Shaping a minibinder against the transcriptional regulator MraZ

The starting design is a 64-residue minibinder whose two helices, joined by a loop, lie against MraZ from Chthonomonadetes. The effects described here come from structure prediction, so both structures and outcomes are computed and may not reflect real binding.

Target sequence: MDEGADYGFWGEFEHGVDDKGRVVMPMDFREKLGDEFVLTRGPEKAIFVFPLSEWRKIESKLRGPVLNRQQAYLRQMMAGSRTIVKLDPQARLAIPKHLRDWSTISPSQTAVIIGQDNKLEIWAKAAWDAKVSTFTYDSLYEAAEAVGLATEFAAG

Starting design: SEKERAIEALLSMLDVLMNKMERAEAAASSGSGSDDDDDGGSFTEDDSNAMWAVMWALVDLLTQ

Here is the predicted structure of the unmutated complex.
């Protein structure tokens, strides 16, 4: 009944990548993804994964009647990178080669699958660990300052 | 508003990257060697990553 609340995707899971570039989708994410979902490039070598309904909302908001060349290019980037996929009967996602190339995900490696509210992100574990290793006190402090949290820490 | 200013800044950044990409495409069509190219004649992996980051920041703001 009360399905109006947006529970989103949350959590971090690791799964191996098989010899055909497939990764098991964590059970926690399967229902919310639905039958078909979208893969596309994310920043910093991520793969973004959207339920098809979420992707259509994004497309809808970008399709407005006023066009400039940046908006046209934005649509072209999104359309050119997206791939609509399904899980196989063993709940495995076959990552297309162009996205394996982008993300540096290879067979025998580990993929990290992360819930991020309205989408999932898939990373090669090596790339994710490299990103996490760049977290420093200064970068965390700057992020906290940007959202208004830094004042309490500075007083201490 | 701050959202409108952020969108404008991101659109400007996207425009700069689009121009850089177009220059790189034009240079590749003329068959240039790397010896004679200035920096405006290449579109690197870092540039591509920046473009995707700007794109997703724009999408995020436009779909809130």
């Amino acid at each position: 009944m009360d399905e109006g609340a947006d529970y989103g995707f949350w959590g971090e899971f690791e799964h191996g990548v098989d010899d055909k570039g497939r990764v098991v989708m964590p059970m926690d994410f399967r229902e919310k993804l639905g039958d078909e979902f979208v893969l596309t490039r994310g920043p910093e070598k991520a793969i973004f994964v959207f339920p098809l309904s979420e992707w259509r909302k994004i497309e809808s908001k970008l399709r407005g009647p006023v066009l400039n060349r940046q908006q046209a290019y934005l649509r072209q980037m999104m359309a050119g990178s997206r791939t609509i996929v399904k899980l196989d009967p063993q709940a495995r996602l076959a990552i297309p080669k162009h996205l394996r190339d982008w993300s540096t995900i290879s067979p025998s490696q580990t993929a990290v699958i992360i819930g991020q509210d309205n989408k999932l992100e898939i990373w090669a574990k090596a790339a994710w660990d490299a990103k996490v290793s760049t977290f420093t006190y200064d970068s965390l402090y700057e992020a906290a300052e940007a959202v208004g949290l830094a004042t309490e820490f500075a007083a201490g | 508003s701050e959202k409108e200013r952020a969108i404008e800044a991101l659109l400007s950044m996207l425009d700069v990257l689009m121009n850089k990409m177009e220059r790189a495409e034009a240079a590749a069509s003329s068959g240039s060697g790397s010896d004679d190219d200035d920096d405006g004649g290449s579109f690197t992996e870092d540039d591509s990553n920046a473009m995707w980051a700007v794109m997703w920041a724009l999408v995020d703001l436009l779909t809130q």

The binder's first helix runs past the target's Arg69, Gln70 and Tyr73. Its second helix lays Trp52, Met55 and Val59 on a surface that includes the target's Leu74, Met77 and Met78, while Trp56 reaches the strands bearing the target's Thr40 to Pro43, Phe48 and Phe50. Each step makes one or more replacements in the best design so far.

The first step sets L62G against the starting design, and predicted binding favors the start. The binder's Leu62, near the end of the second helix, rests against the target's own Leu62, whereas glycine only grazes the target's Lys61. Contacts gained elsewhere do not compensate, probably because glycine both removes a nonpolar surface and makes a helix less stable.

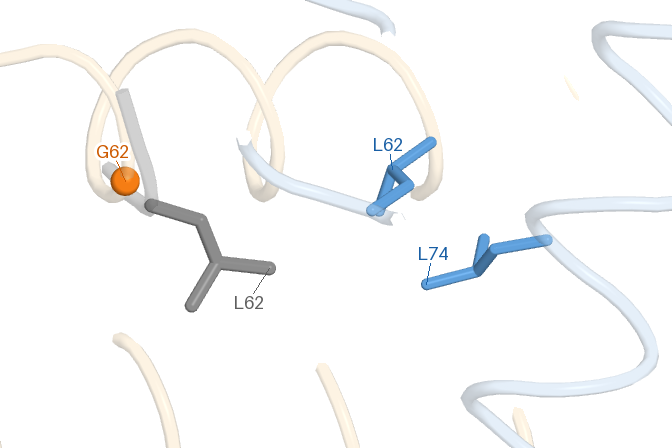
L62G beside the target's Leu62 and Leu74, with the old side chain gray, the new one orange and target residues blue. These views use one predicted model apiece and draw its polar contacts as dashes; the description keeps to bonds found in a majority of the models.

Predicted binding deteriorates after V59A. The binder's Val59 sits against the target's Met78, which the shorter alanine hardly reaches, and the binder's Met51 also loses touch with the target's Met77. The branched side chain seems to fill space that a methyl group leaves empty.

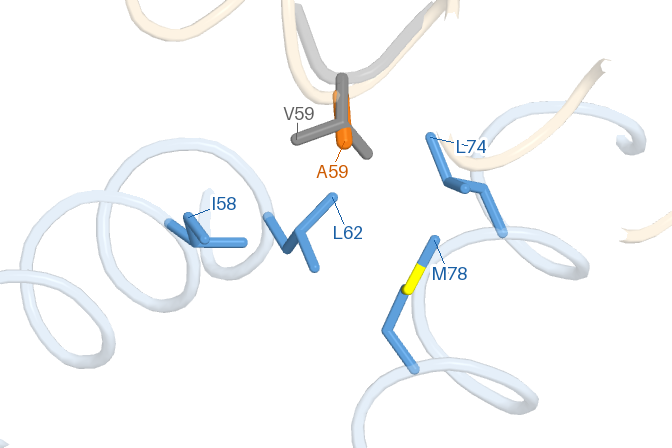
V59A with the target's Ile58, Leu62, Leu74 and Met78.

Consider L14H+M18F+M55F, which tends to worsen modelled binding. The original side chains are flexible and nonpolar, and together cover the target from Arg69 to Met78. Rigid rings may fit this surface poorly, but the variant cannot be placed reliably, and no one replacement can be blamed.

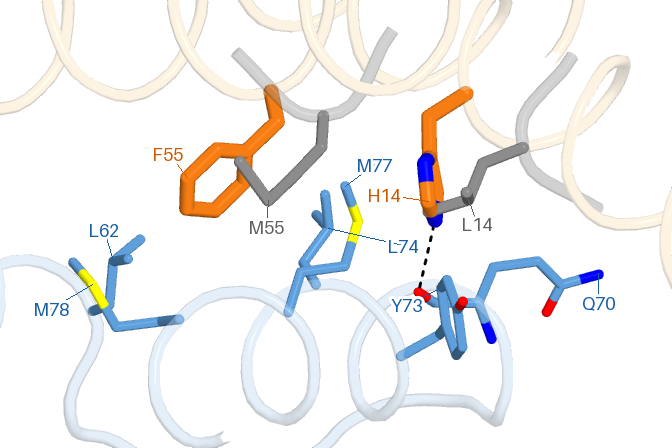
M55F and L14H with the target's Gln70, Tyr73, Leu74, Met77 and Met78.

In the W56Y variant, the binder's predicted hold on the target is far weaker. Trp56 nestles among the target's Thr40, Gly42, Pro43, Phe48, Phe50 and Trp55, and hydrogen-bonds to the backbone of Arg41. With tyrosine the binder's position becomes uncertain, which suggests that the larger ring anchors it.

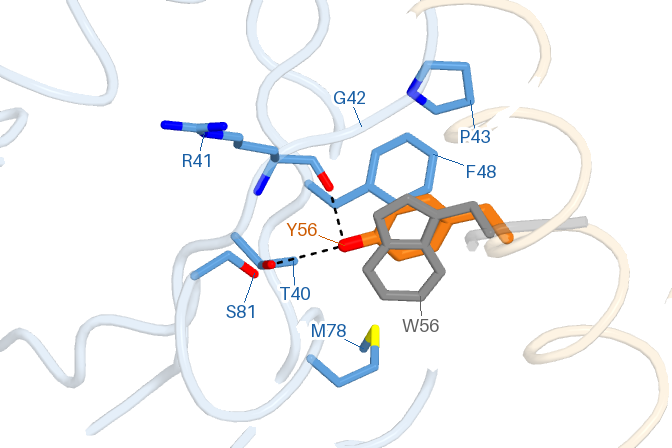
W56Y with the target's Thr40, Arg41, Gly42, Pro43 and Phe48.

Following L11Y, the binder is predicted to bind more strongly. Leu11, in the first helix, only brushes the target's Gln70. Tyrosine lies against Gln70 and Gln71, with a backbone hydrogen bond to Gln70, and its broad, partly polar side chain plausibly suits these amides. Contacts shift along the second helix too, including a new salt bridge from the binder's Glu45 to the target's Lys45. L11Y is carried forward.

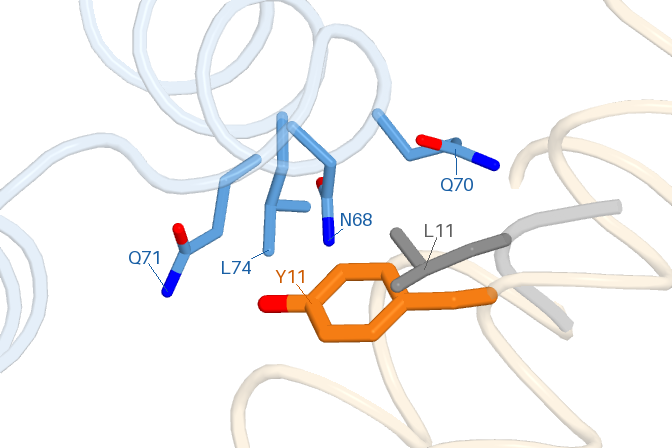
L11Y with the target's Asn68, Gln70, Gln71 and Leu74.

When D15G is compared with the best design so far, the predicted advantage goes to the variant. The binder's Asp15 forms a salt bridge with the target's Arg69 and touches Gln70, while glycine scarcely meets either. Meanwhile the binder's Tyr11 gains contact with the target's Leu74. Removing the side chain may let the helix settle better, and an exposed salt bridge is often worth little. D15G is kept.

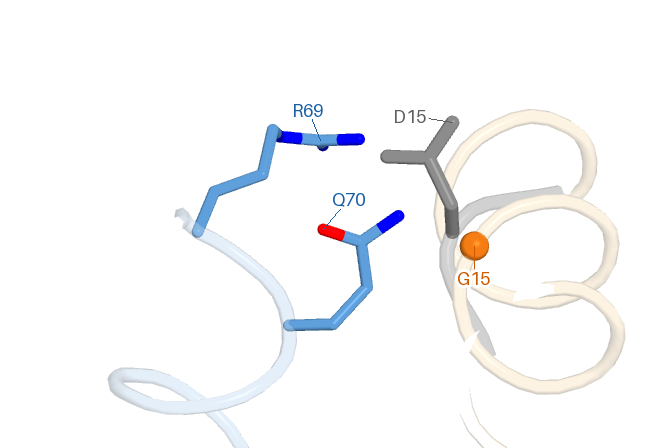
D15G with the target's Arg69 and Gln70.

Computed binding remains comparable after T63L. Threonine and leucine, near the binder's C terminus, both lean on the target's Ile58 and Lys61, and the binder's Met55 loses its contact with the target's Met78. The extra nonpolar bulk finds no new partner, and Thr63 stays.

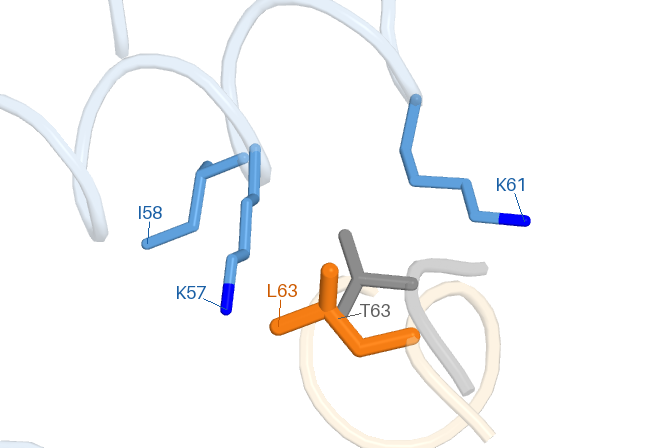
T63L with the target's Lys57, Ile58 and Lys61.

The next replacement, A53S, tends to leave predicted binding alone. Either residue at this point on the second helix only skims the target's Pro43, so the added hydroxyl apparently has little to work with. Ala53 is retained.

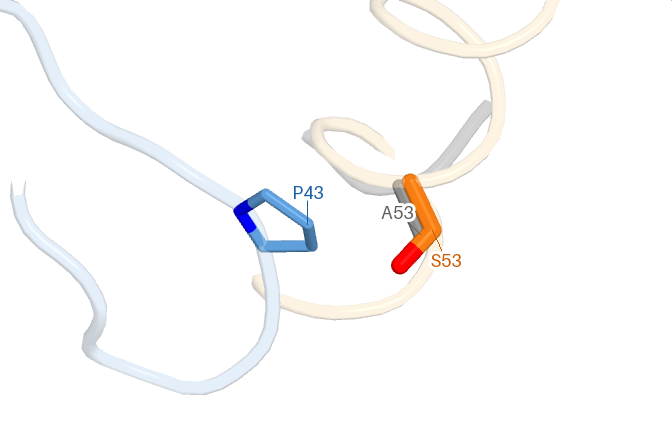
A53S with the target's Pro43.

With W56Y, now made in the design carrying Tyr11 and Gly15, the modelled hold on the target is again far weaker. This time the tyrosine can be placed. It keeps the hydrogen bond to the target's Arg41 backbone and adds one to Thr40, but no longer reaches the target's Trp55. Hydrogen bonding, it seems, cannot substitute for the way tryptophan fills this pocket.

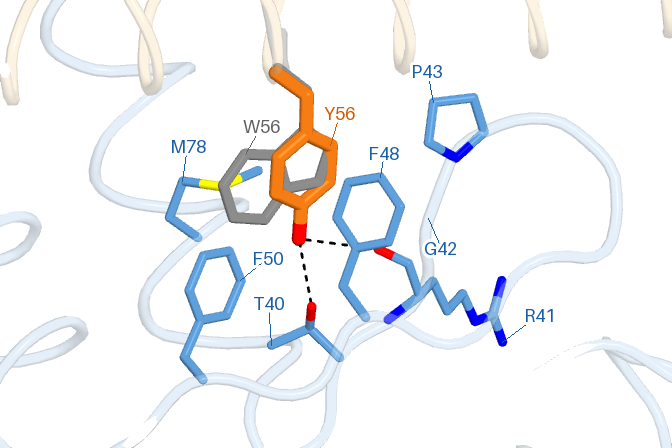
W56Y with the target's Thr40, Arg41, Pro43, Phe48, Phe50 and Met78.

Following M21E+D37P+S48E, the binder is expected to bind more strongly. At position 21, glutamate trades methionine's nonpolar contact with the target's Tyr73 for a hydrogen bond. Ser48 hardly reaches the target's Trp102, but the longer Glu48 lies against it and forms a salt bridge with the target's Arg41. Position 37, in the loop, has no lasting target contact before or after. The glutamates offer a plausible explanation, although the step does not separate the three replacements. All are carried forward.

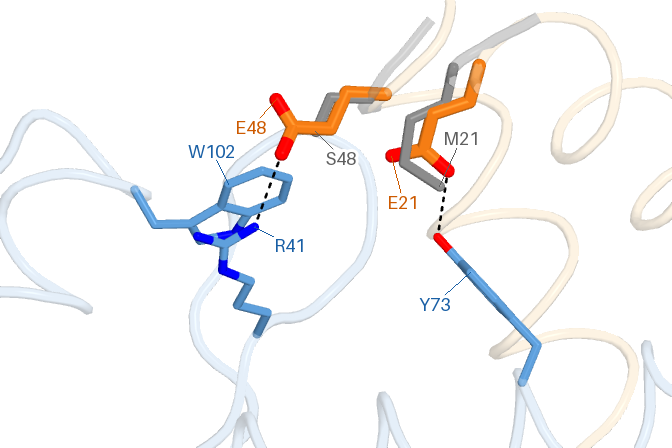
S48E and M21E with the target's Arg41, Tyr73 and Trp102.

L62M against the best design so far is a tie in predicted binding. By now the binder's Leu62 only brushes the target's Lys61, Leu62 and Leu74, and methionine does the same. Given the earlier loss with glycine, this position may simply need a helix-friendly nonpolar side chain. Leu62 stays.

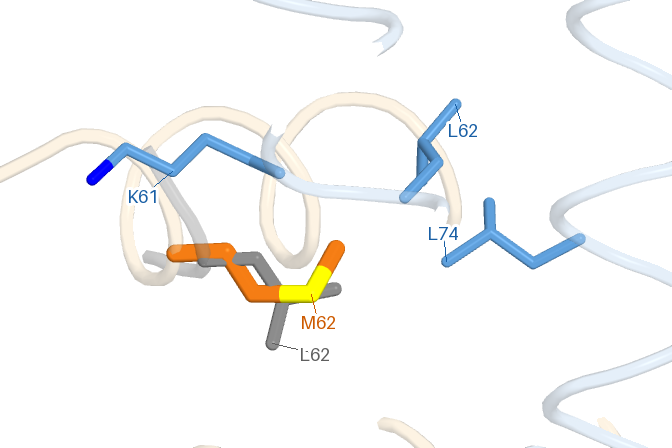
L62M with the target's Lys61, Leu62 and Leu74.

After G15A+E45D+N49Q, modelled binding is much as before. Ala15 makes fuller contact with the target's Gln70, and Gln49 hydrogen-bonds to the backbone of the target's Lys45 and meets Trp102, both of which Asn49 only grazed. The shorter Asp45, however, gives up the salt bridge to Lys45. Gains and losses may cancel, or each may be small, and the set is not adopted.

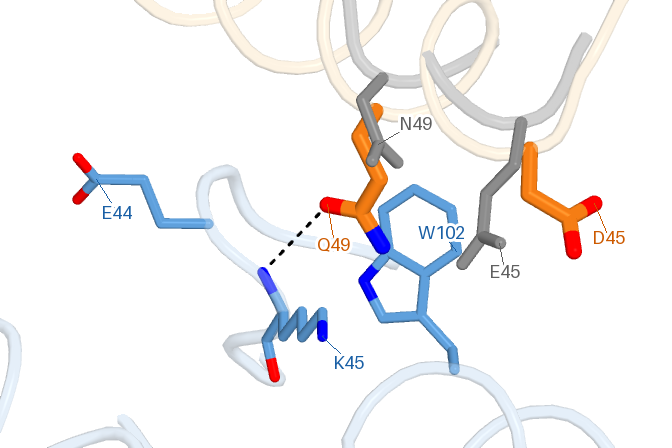
N49Q and E45D with the target's Glu44, Lys45 and Trp102.

Now consider W56F, which greatly worsens predicted binding. Phenylalanine still touches the target's Pro43, Phe48, Phe50 and Met78, but loses Thr40, Gly42 and Trp55, and it has no donor for the hydrogen bond to the Arg41 backbone. Together with the tyrosine results, this implies that an aromatic ring alone is not enough and that tryptophan's size and shape matter.

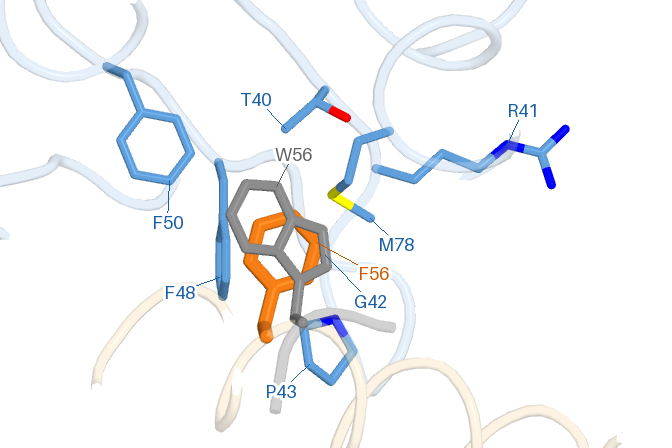
W56F with the target's Thr40, Arg41, Gly42, Pro43, Phe48 and Phe50.

In the Y11A+G15Q+M55W variant, the predicted hold on the target is far weaker. No dependable arrangement of the complex emerges, so the new contacts are unknown. Alanine removes the ring that covered the target's Gln70, Gln71 and Leu74, glutamine adds bulk beside Arg69 and Gln70, and tryptophan may crowd the space that Met55 occupied among Tyr73, Leu74 and Met77. Any of these could contribute.

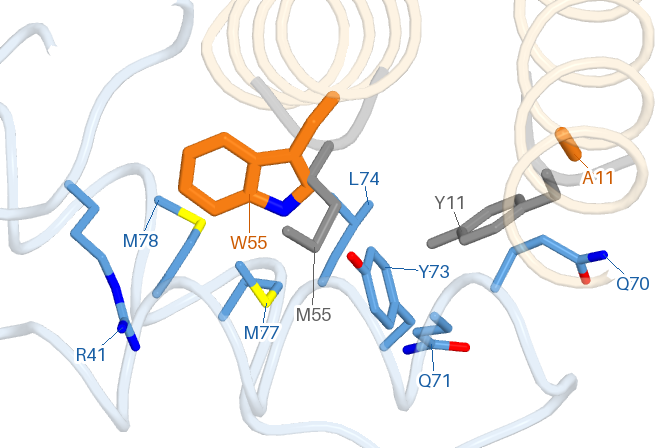
M55W and Y11A with the target's Gln70, Gln71, Tyr73, Leu74 and Met77.

Following S32E+A53S+M55L, the binder is predicted to bind about as strongly as before. Loop position 32 has no steady partner either way, and Ser53 stays at the fringe. Leu55 keeps methionine's contacts with the target's Leu74 and Met77 and exchanges Tyr73 for Met78, while the binder's Leu58 loses touch with Leu74. An aliphatic side chain of similar size appears acceptable at position 55, but the set is not kept.

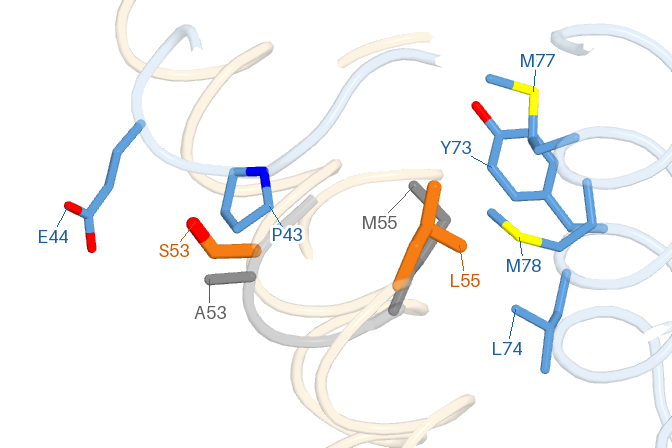
M55L and A53S with the target's Pro43, Glu44, Tyr73, Leu74, Met77 and Met78.

T63L, tried again on the best design so far, gives another tie in predicted binding. Here Thr63 touches only the target's Lys61, and leucine extends to Lys57 and Ile58 as well. The added contacts bring no evident benefit, perhaps because they lie at the exposed edge of the site. Thr63 stays.

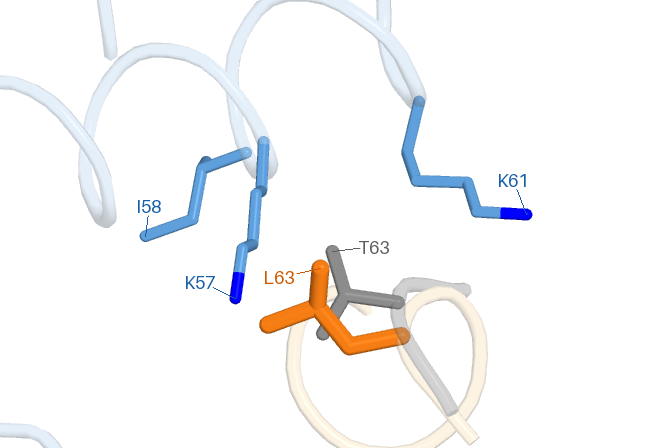
T63L with the target's Lys57, Ile58 and Lys61.

The best design overall carries L11Y+D15G+M21E+D37P+S48E. It is predicted to bind far better than the start, and its interface is modelled with confidence.

Final design: SEKERAIEALYSMLGVLMNKEERAEAAASSGSGSDDPDDGGSFTEDDENAMWAVMWALVDLLTQ

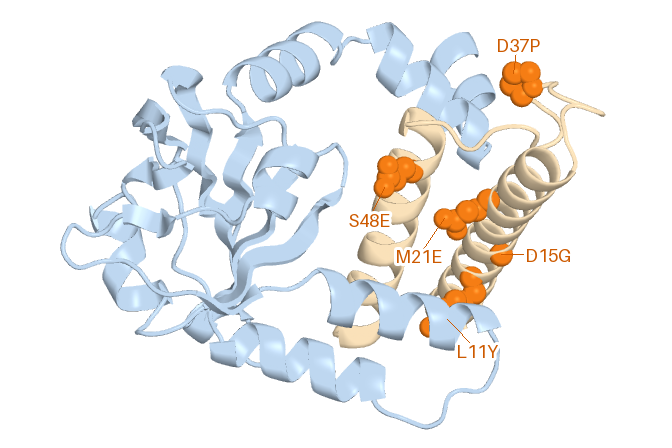
The final complex, with the target pale blue, the binder pale orange and the side chains that differ from the start as orange spheres.

For this target, the predictions favor above all a tryptophan at binder position 56, filling the pocket by the target's Phe48, Phe50 and Trp55 and hydrogen-bonding to the Arg41 backbone. Around it they favor nonpolar coverage of the target's Tyr73, Leu74, Met77 and Met78, with valine at 59, methionine or leucine at 55, and leucine or methionine farther out at 62. The binder's Trp52 also belongs to this core, though it is never varied. On the first helix, they favor tyrosine at 11 against the target's Gln70 and Gln71, and a small residue at 15.

At the rim, the favored design has glutamates at 21, 22, 45 and 48, facing the target's Tyr73, Arg69, Lys45 and Arg41 respectively, although their individual worth is untested. Positions 53 and 63 seem indifferent to the replacements tried. The predictions argue against smaller aromatic rings at 56 and against trimming 59 or 62, and they suggest caution with rings at 14, 18 and 55, which are tried only in combinations that fare worse.